# Minibinder mutations against an FBD domain-containing protein

The target is an FBD domain-containing protein from the Fusarium incarnatum-equiseti species complex.

Target sequence: MIFDHIDDILALPRQVLEKIWYFIFNFGDVGYDAKNGARDVTNEAIIRLAKALPNLRTVSLPSADKVGDEGFLALISNCPNLKLLEITPGSRSSSVTKITGKALDAFCAHLEWAPGLKQILIKNDESNKEFMKSVRELSKQREKLVVTLLKR

Starting binder sequence: MTTKEAIEYVVEKYDYAHVVMENIDGQMVGLFFAGEDIFILKDGEFKPKERTPLTERIERMLYN

The predicted pose of the binder on its target:
């Protein structure tokens, strides 16, 4: 179970936790629709992880149907060395938690959070004008940051 | 071997850890990229893993 692995990681000594730079879920060798990625990962699990792993540089959570604004904000506010952040829904999910413009606006308000972040990958919500406004404001404020919007 | 023990081994030997989790048919498989070595943790067994097109794709993501 994914929660057993996260709890197991969080039981590590601080000196070891500080050496974890990458936390990535991947699609694996099986078909695209297999039980891949971060499908079972919750906001609460990510909040615990972000607070325990301060030196994360890359976090990739594909198929993270249950991770939204709370998990996003926990990562960028607790992981100052973060360079890449992916939180995207599963390709066949009919109902998913979304990263909204509210999380992006909060990021805009905190220039000190993840100052070296180079890329964000999140679900596209092009039809939502407030979301797109927040994306444009974030991109304007952080010229080195690429916000990639995945249409799936 | 547990995920905790695998990470401790990798960090002790290489002074950092790249943790890749993969969910295959409801089972979590750990891939650990350390220097030129790759290790896999599957069903409690921790062992070296040969490079494949998949691990090469993941490795490019980690180091670029």
């Amino acid at each position: 179970m994914i929660f057993d692995h996260i709890d197991d990681i969080l039981a590590l000594p601080r000196q070891v936790l500080e050496k974890i730079w990458y936390f990535i879920f991947n699609f694996g060798d099986v078909g695209y629709d297999a039980k891949n990625g971060a499908r079972d990962v919750t906001n609460e699990a990510i909040i615990r992880l972000a607070k325990a792993l301060p030196n994360l540089r890359t976090v990739s959570l594909p198929s993270a149907d249950k991770v939204g604004d709370e998990g996003f904000l926990a990562l960028i506010s607790n992981c100052p060395n973060l360079k890449l952040l992916e939180i995207t829904p599963g390709s066949r999910s009919s109902s998913v938690t979304k990263i909204t413009g509210k999380a992006l606006d909060a990021f805009c308000a905190h220039l000190e959070w993840a100052p070296g972040l180079k890329q964000i990958l999140i679900k596209n919500d092009e039809s939502n004008k407030e979301f797109m406004k927040s994306v444009r404001e974030l991109s304007k404020q952080r010229e080195k940051l690429v916000v990639t919007l995945l249409k799936r | 071997m547990t995920t905790k023990e695998a990470i401790e081994y990798v960090v002790e030997k290489y002074d950092y850890a790249h943790v890749v989790m993969e969910n295959i048919d409801g089972q979590m498989v750990g891939l650990f990229f350390a220097g030129e070595d790759i290790f896999i943790l599957k069903d409690g067994e921790f062992k070296p893993k040969e490079r494949t097109p998949l691990t090469e794709r993941i490795e490019r993501m980690l180091y670029n």

All structures and binding changes described here are computational predictions, not experimental observations.

## The binder's strands and flanking helices

Round 1 changes the binder's D to E at position 15, in a loop, and M to F at position 28, in strand 2. The starting design has no reliable pose, so its contacts are unknown. Introducing these mutations gives no predicted shift in binding. The pose remains uncertain, and the starting design stays the parent sequence.

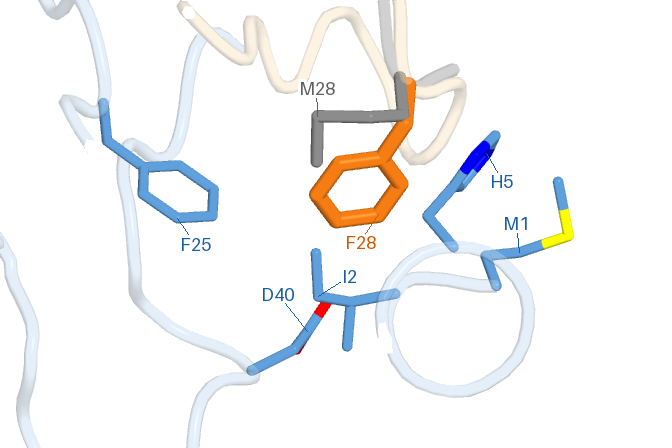
M to F at position 28, with the old side chain gray, the new one orange, and target residues including H5 and F25 blue. Dashes in these pictures mark polar contacts in a single prediction; the text counts only contacts that most of the models share.

Round 2 changes N to L at position 23 and I to Y at position 24, both in strand 1 and without assignable contacts. For this pair, predicted binding is steady. No dependable pose emerges, and neither is kept.

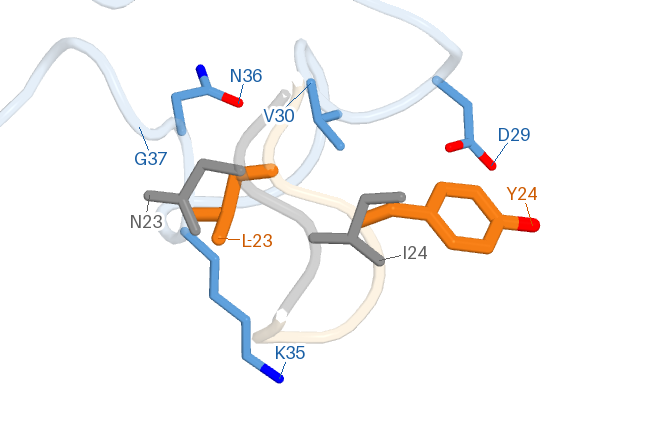
N to L at position 23 and I to Y at position 24, with target K35, N36 and G37.

Round 3 changes K to R at position 4, in helix 1, and E to I at position 22, in strand 1, again without known partners. The variant is predicted to be indistinguishable from the parent sequence. Its placement is unresolved, and it is dropped.

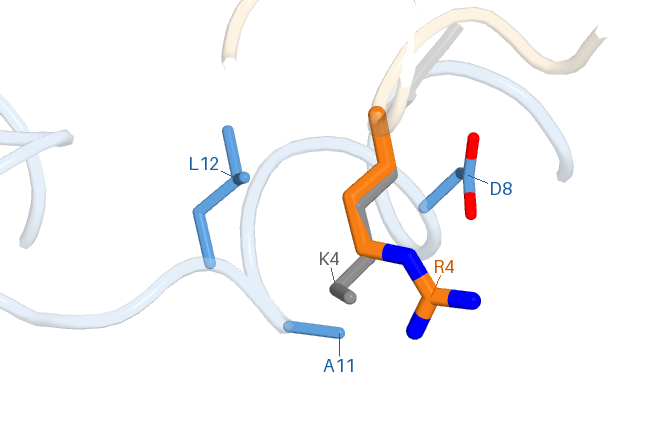
K to R at position 4, with target D8, A11 and L12.

Round 4 changes T to V at position 3, in helix 1, and L to I at position 54, in helix 2, whose contacts are likewise unknown. Modelled affinity is retained. The binder still cannot be placed reliably, and the parent sequence stands.

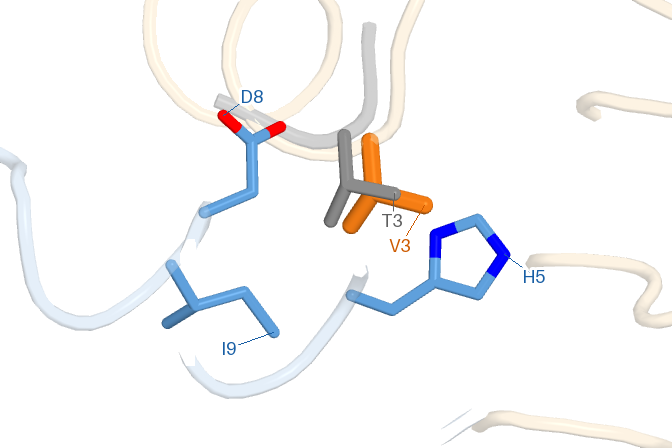
T to V at position 3, with target H5, D8 and I9.

Round 5 changes E to Q at position 22 and M to K at position 61, in helix 2 of the still unplaced binder. Carrying both, the binder is predicted to bind better and becomes the parent sequence. A pose now emerges: Q22 grazes target N26 and G28, while K61 forms a hydrogen bond to target S60 and a salt bridge with target E86. These polar contacts may help, although neither mutation is tested alone.

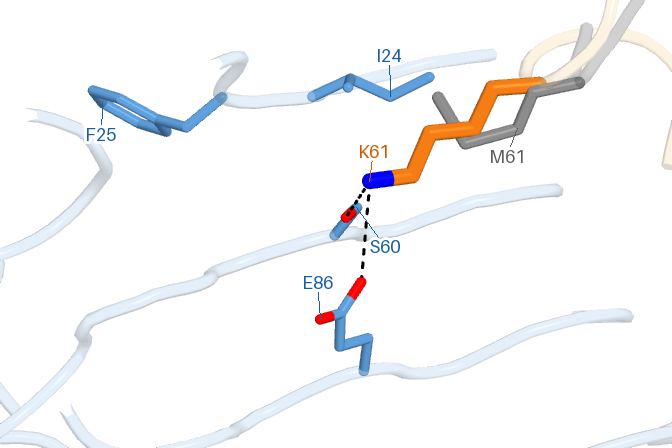
M to K at position 61, with target I24, F25, S60 and E86.

## The strand pairing and helix 2

Round 6 changes V to I at position 19, in strand 1, and L to M at position 54. V19 pairs its backbone with target Y22 and I24, and L54 lightly contacts target G28 and D29. The prediction is that this pair does little to binding, and it is not kept. I19 preserves the pairing and meets target I20, while M54 rests against target G28 and D29, without evident benefit.

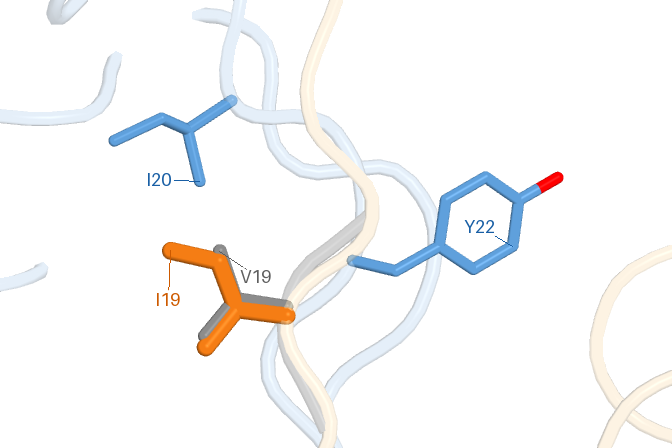
V to I at position 19, with target I20 and Y22.

Round 7 repeats V to I at position 19 and adds V to Q at position 20, where valine skims target I24 and N26. Introducing both yields essentially no computed change, so the parent sequence stands. Q20 lies against target I24, and I19 again reaches target I20. The backbone pairing persists, which may explain the tolerance.

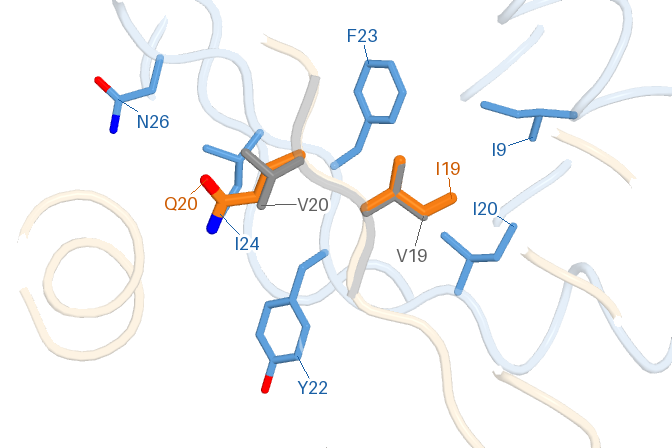
V to I at position 19 and V to Q at position 20, with target I20, Y22, I24 and N26.

Round 8 changes V to A at position 19, within the pairing, and Y to W at position 63, where the helix 2 tyrosine brushes target Y22. For this pair, predicted binding is far higher, and both are carried forward. A19 keeps the pairing, while W63 has no lasting target contact. The pose shifts: binder T3 leaves target H5 and D8, binder I7 meets target P13, and binder V11 engages target Q15 and K19. This reseating of helix 1 plausibly underlies the gain, but the contacts do not reveal which mutation causes it.

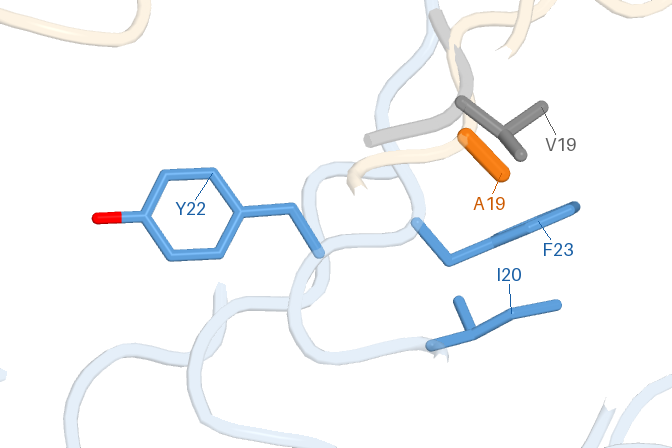
V to A at position 19, with target I20, Y22 and F23.

## The sheet face and adjoining loop

Round 9 changes V to I at position 10, in helix 1, and F to H at position 46, in strand 4. V10 just reaches target K19, and F46 rests on target L12. The variant is predicted to bind far more loosely and is discarded. It has no reliable pose. A more polar ring may suit the target leucine poorly, though the larger I10 could also contribute.

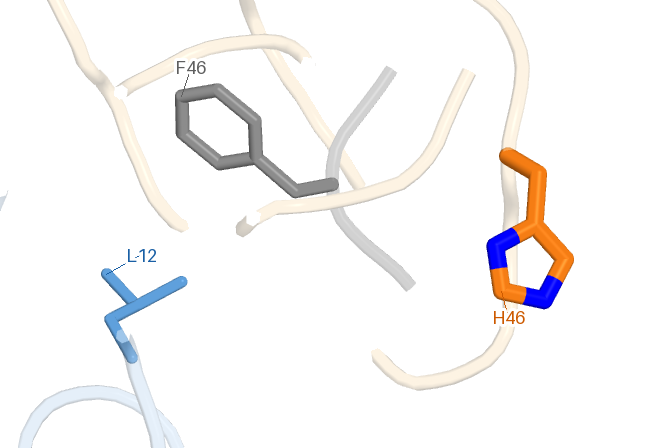
F to H at position 46, with target L12 and the variant superimposed on the parent's pose.

Round 10 changes L to I at position 41, in strand 3, and L to D at position 62, in helix 2. L41 sits against target D8, I9 and L12, and L62 grazes target Y22 and I24. Predicted affinity is greatly diminished, and neither is kept. Neither new residue holds a target contact in the shifted pose, and binder K61 loses the salt bridge it had by now formed with target D29. Altered branching at 41 or new charge at 62 could disturb hydrophobic packing.

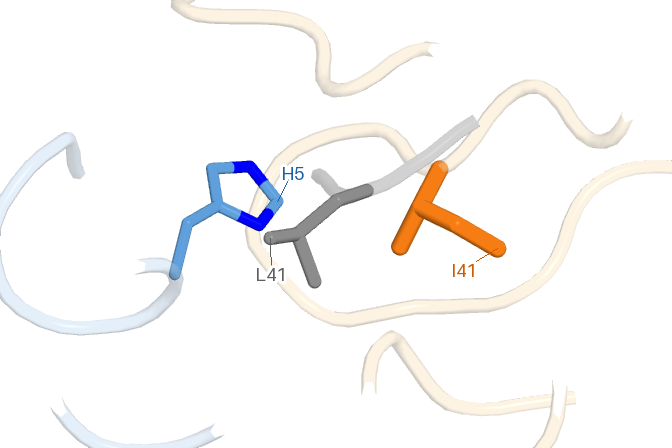
L to I at position 41, with target H5 and the parent superimposed on the variant's pose.

Round 11 changes Y to M at position 14 and Y to L at position 16, both in a loop. Y14 makes a backbone hydrogen bond to target K19, and Y16 lies against target W21. Carrying these, the binder is predicted to bind worse, and the parent sequence stands. Both contacts survive, but others lapse, including binder V11 packing against target K19. The aromatic rings may help position the neighboring structure.

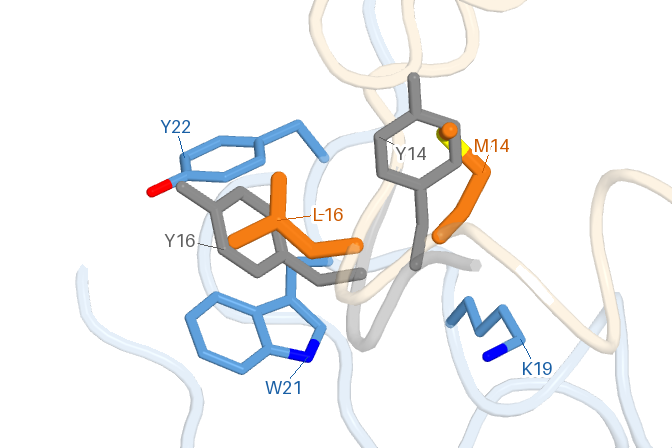
Y to M at position 14 and Y to L at position 16, with target K19, W21 and Y22.

Round 12 changes V to F at position 20, marginally contacting target I24 and N26, and L to V at position 41, facing target D8, I9 and L12. The predicted effect on binding is negligible, and neither is adopted. F20 packs more fully against both its partners, while the shorter V41 loses target L12, so gain and loss may cancel.

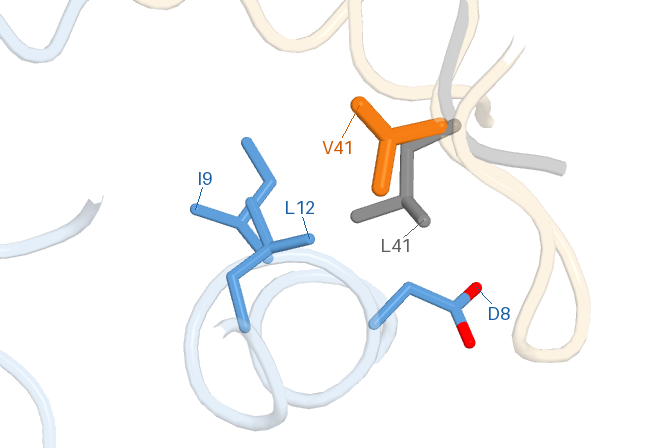
L to V at position 41, with target D8, I9 and L12.

## Strands 1 and 2 and helix 2

Round 13 restores two starting residues, changing A to V at position 19 and K to M at position 61. A19 pairs with target Y22 and I24, and K61 bonds to target N26 and D29. Introducing both produces a large predicted decline, and they are rejected. The pairing holds, but M61 only brushes target I24, and helix 1 slips back, returning binder T3 to target H5 and D8. Losing the lysine's polar contacts is a plausible cause, although it is not isolated.

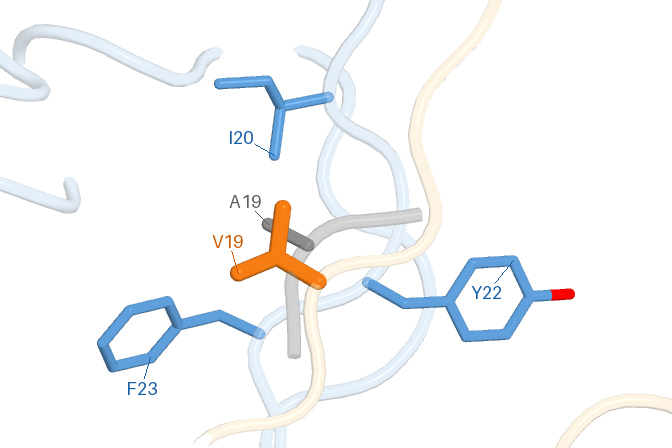
A to V at position 19, with target I20, Y22 and F23.

Round 14 changes M to Y at position 28 and I to L at position 58, in helix 2. M28 lies against target H5 and F25, and I58 skims target N26 and D29. For this pair, computed binding is far lower, and the parent sequence stands. Y28 adds packing with target M1 and I2 and a hydrogen bond to target D40, while L58 meets target N26. Helix 1 nevertheless slips back again, suggesting that local gains cannot offset its lost contacts.

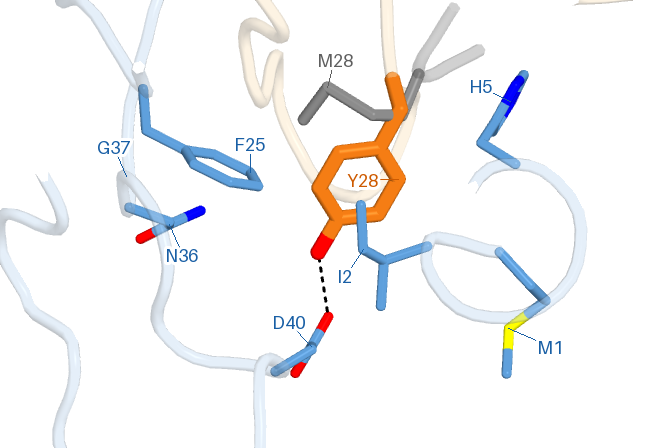
M to Y at position 28, with target M1, I2, H5, F25 and D40.

Round 15 changes A to L at position 17, whose backbone pairs with target K19 and W21, and A to V at position 19, paired with target Y22 and I24. The prediction is enhanced binding, and the variant becomes the parent sequence. The pairing persists, with L17 now covering target K19 and I20 and V19 covering target I20 and F23. Larger aliphatic side chains probably bury more hydrophobic surface. Valine at 19 is thus acceptable in this context, pointing toward position 61 in round 13.

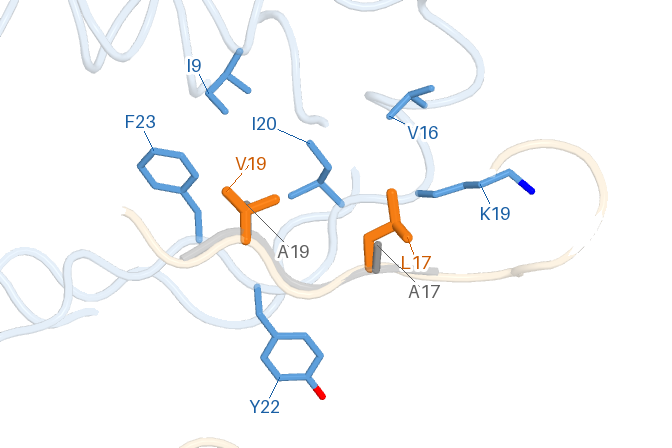
A to L at position 17 and A to V at position 19, with target K19, I20 and F23.

Round 16 changes L to A at position 17, which covers target K19 and I20, and K to A at position 61, which hydrogen bonds to target N26. Introducing both brings a steep predicted decline, and they are discarded. A17 keeps only its backbone bonds, A61 has no stable partner, and helix 1 again leaves target P13 and Q15. Both truncations may contribute.

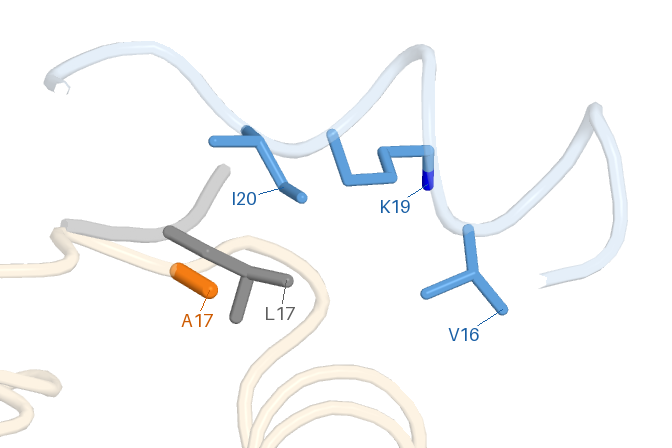
L to A at position 17, with target V16, K19 and I20.

## The whole interface

The best design comes from round 15 and is predicted to bind far better than the start. It carries L17, Q22, K61 and W63, with position 19 back at valine.

Final binder sequence: MTTKEAIEYVVEKYDYLHVVMQNIDGQMVGLFFAGEDIFILKDGEFKPKERTPLTERIERKLWN

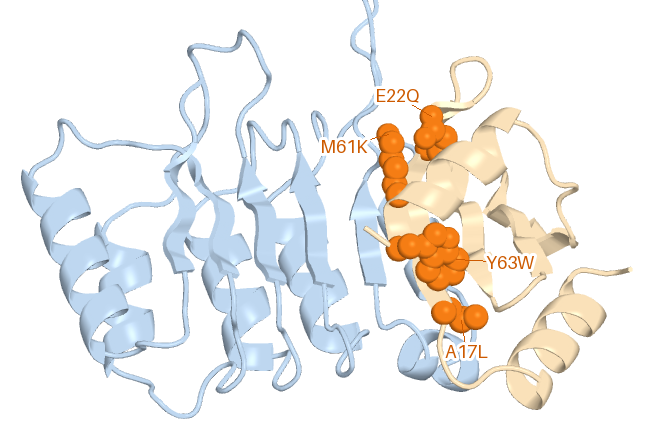
The final complex, with the target pale blue, the binder pale orange and side chains that differ from the start as orange spheres.

The predictions favor a binder strand that pairs through positions 17, 19 and 21 with the target backbone from K19 to N26. Hydrophobic side chains suit this strand: L17 and V19 together cover target I20 and F23, and the unvaried M21 reaches target I9 and F25. Binder M28, F32 and L41 supply nonpolar packing along target H5, I9 and L12, and aromatic Y16 meets target W21. Binder I7 and V11 seat helix 1 against target P13, Q15 and K19, while polar Q22 and K61 hydrogen bond to target N26.

The predictions disfavor variants that remove lysine at binder position 61, replace both loop tyrosines, or pair I10 with H46, I41 with D62, or Y28 with L58. Because mutations come in pairs, individual blame remains uncertain. Added contacts appear worthwhile only when the strand pairing and the seating of helix 1 both survive.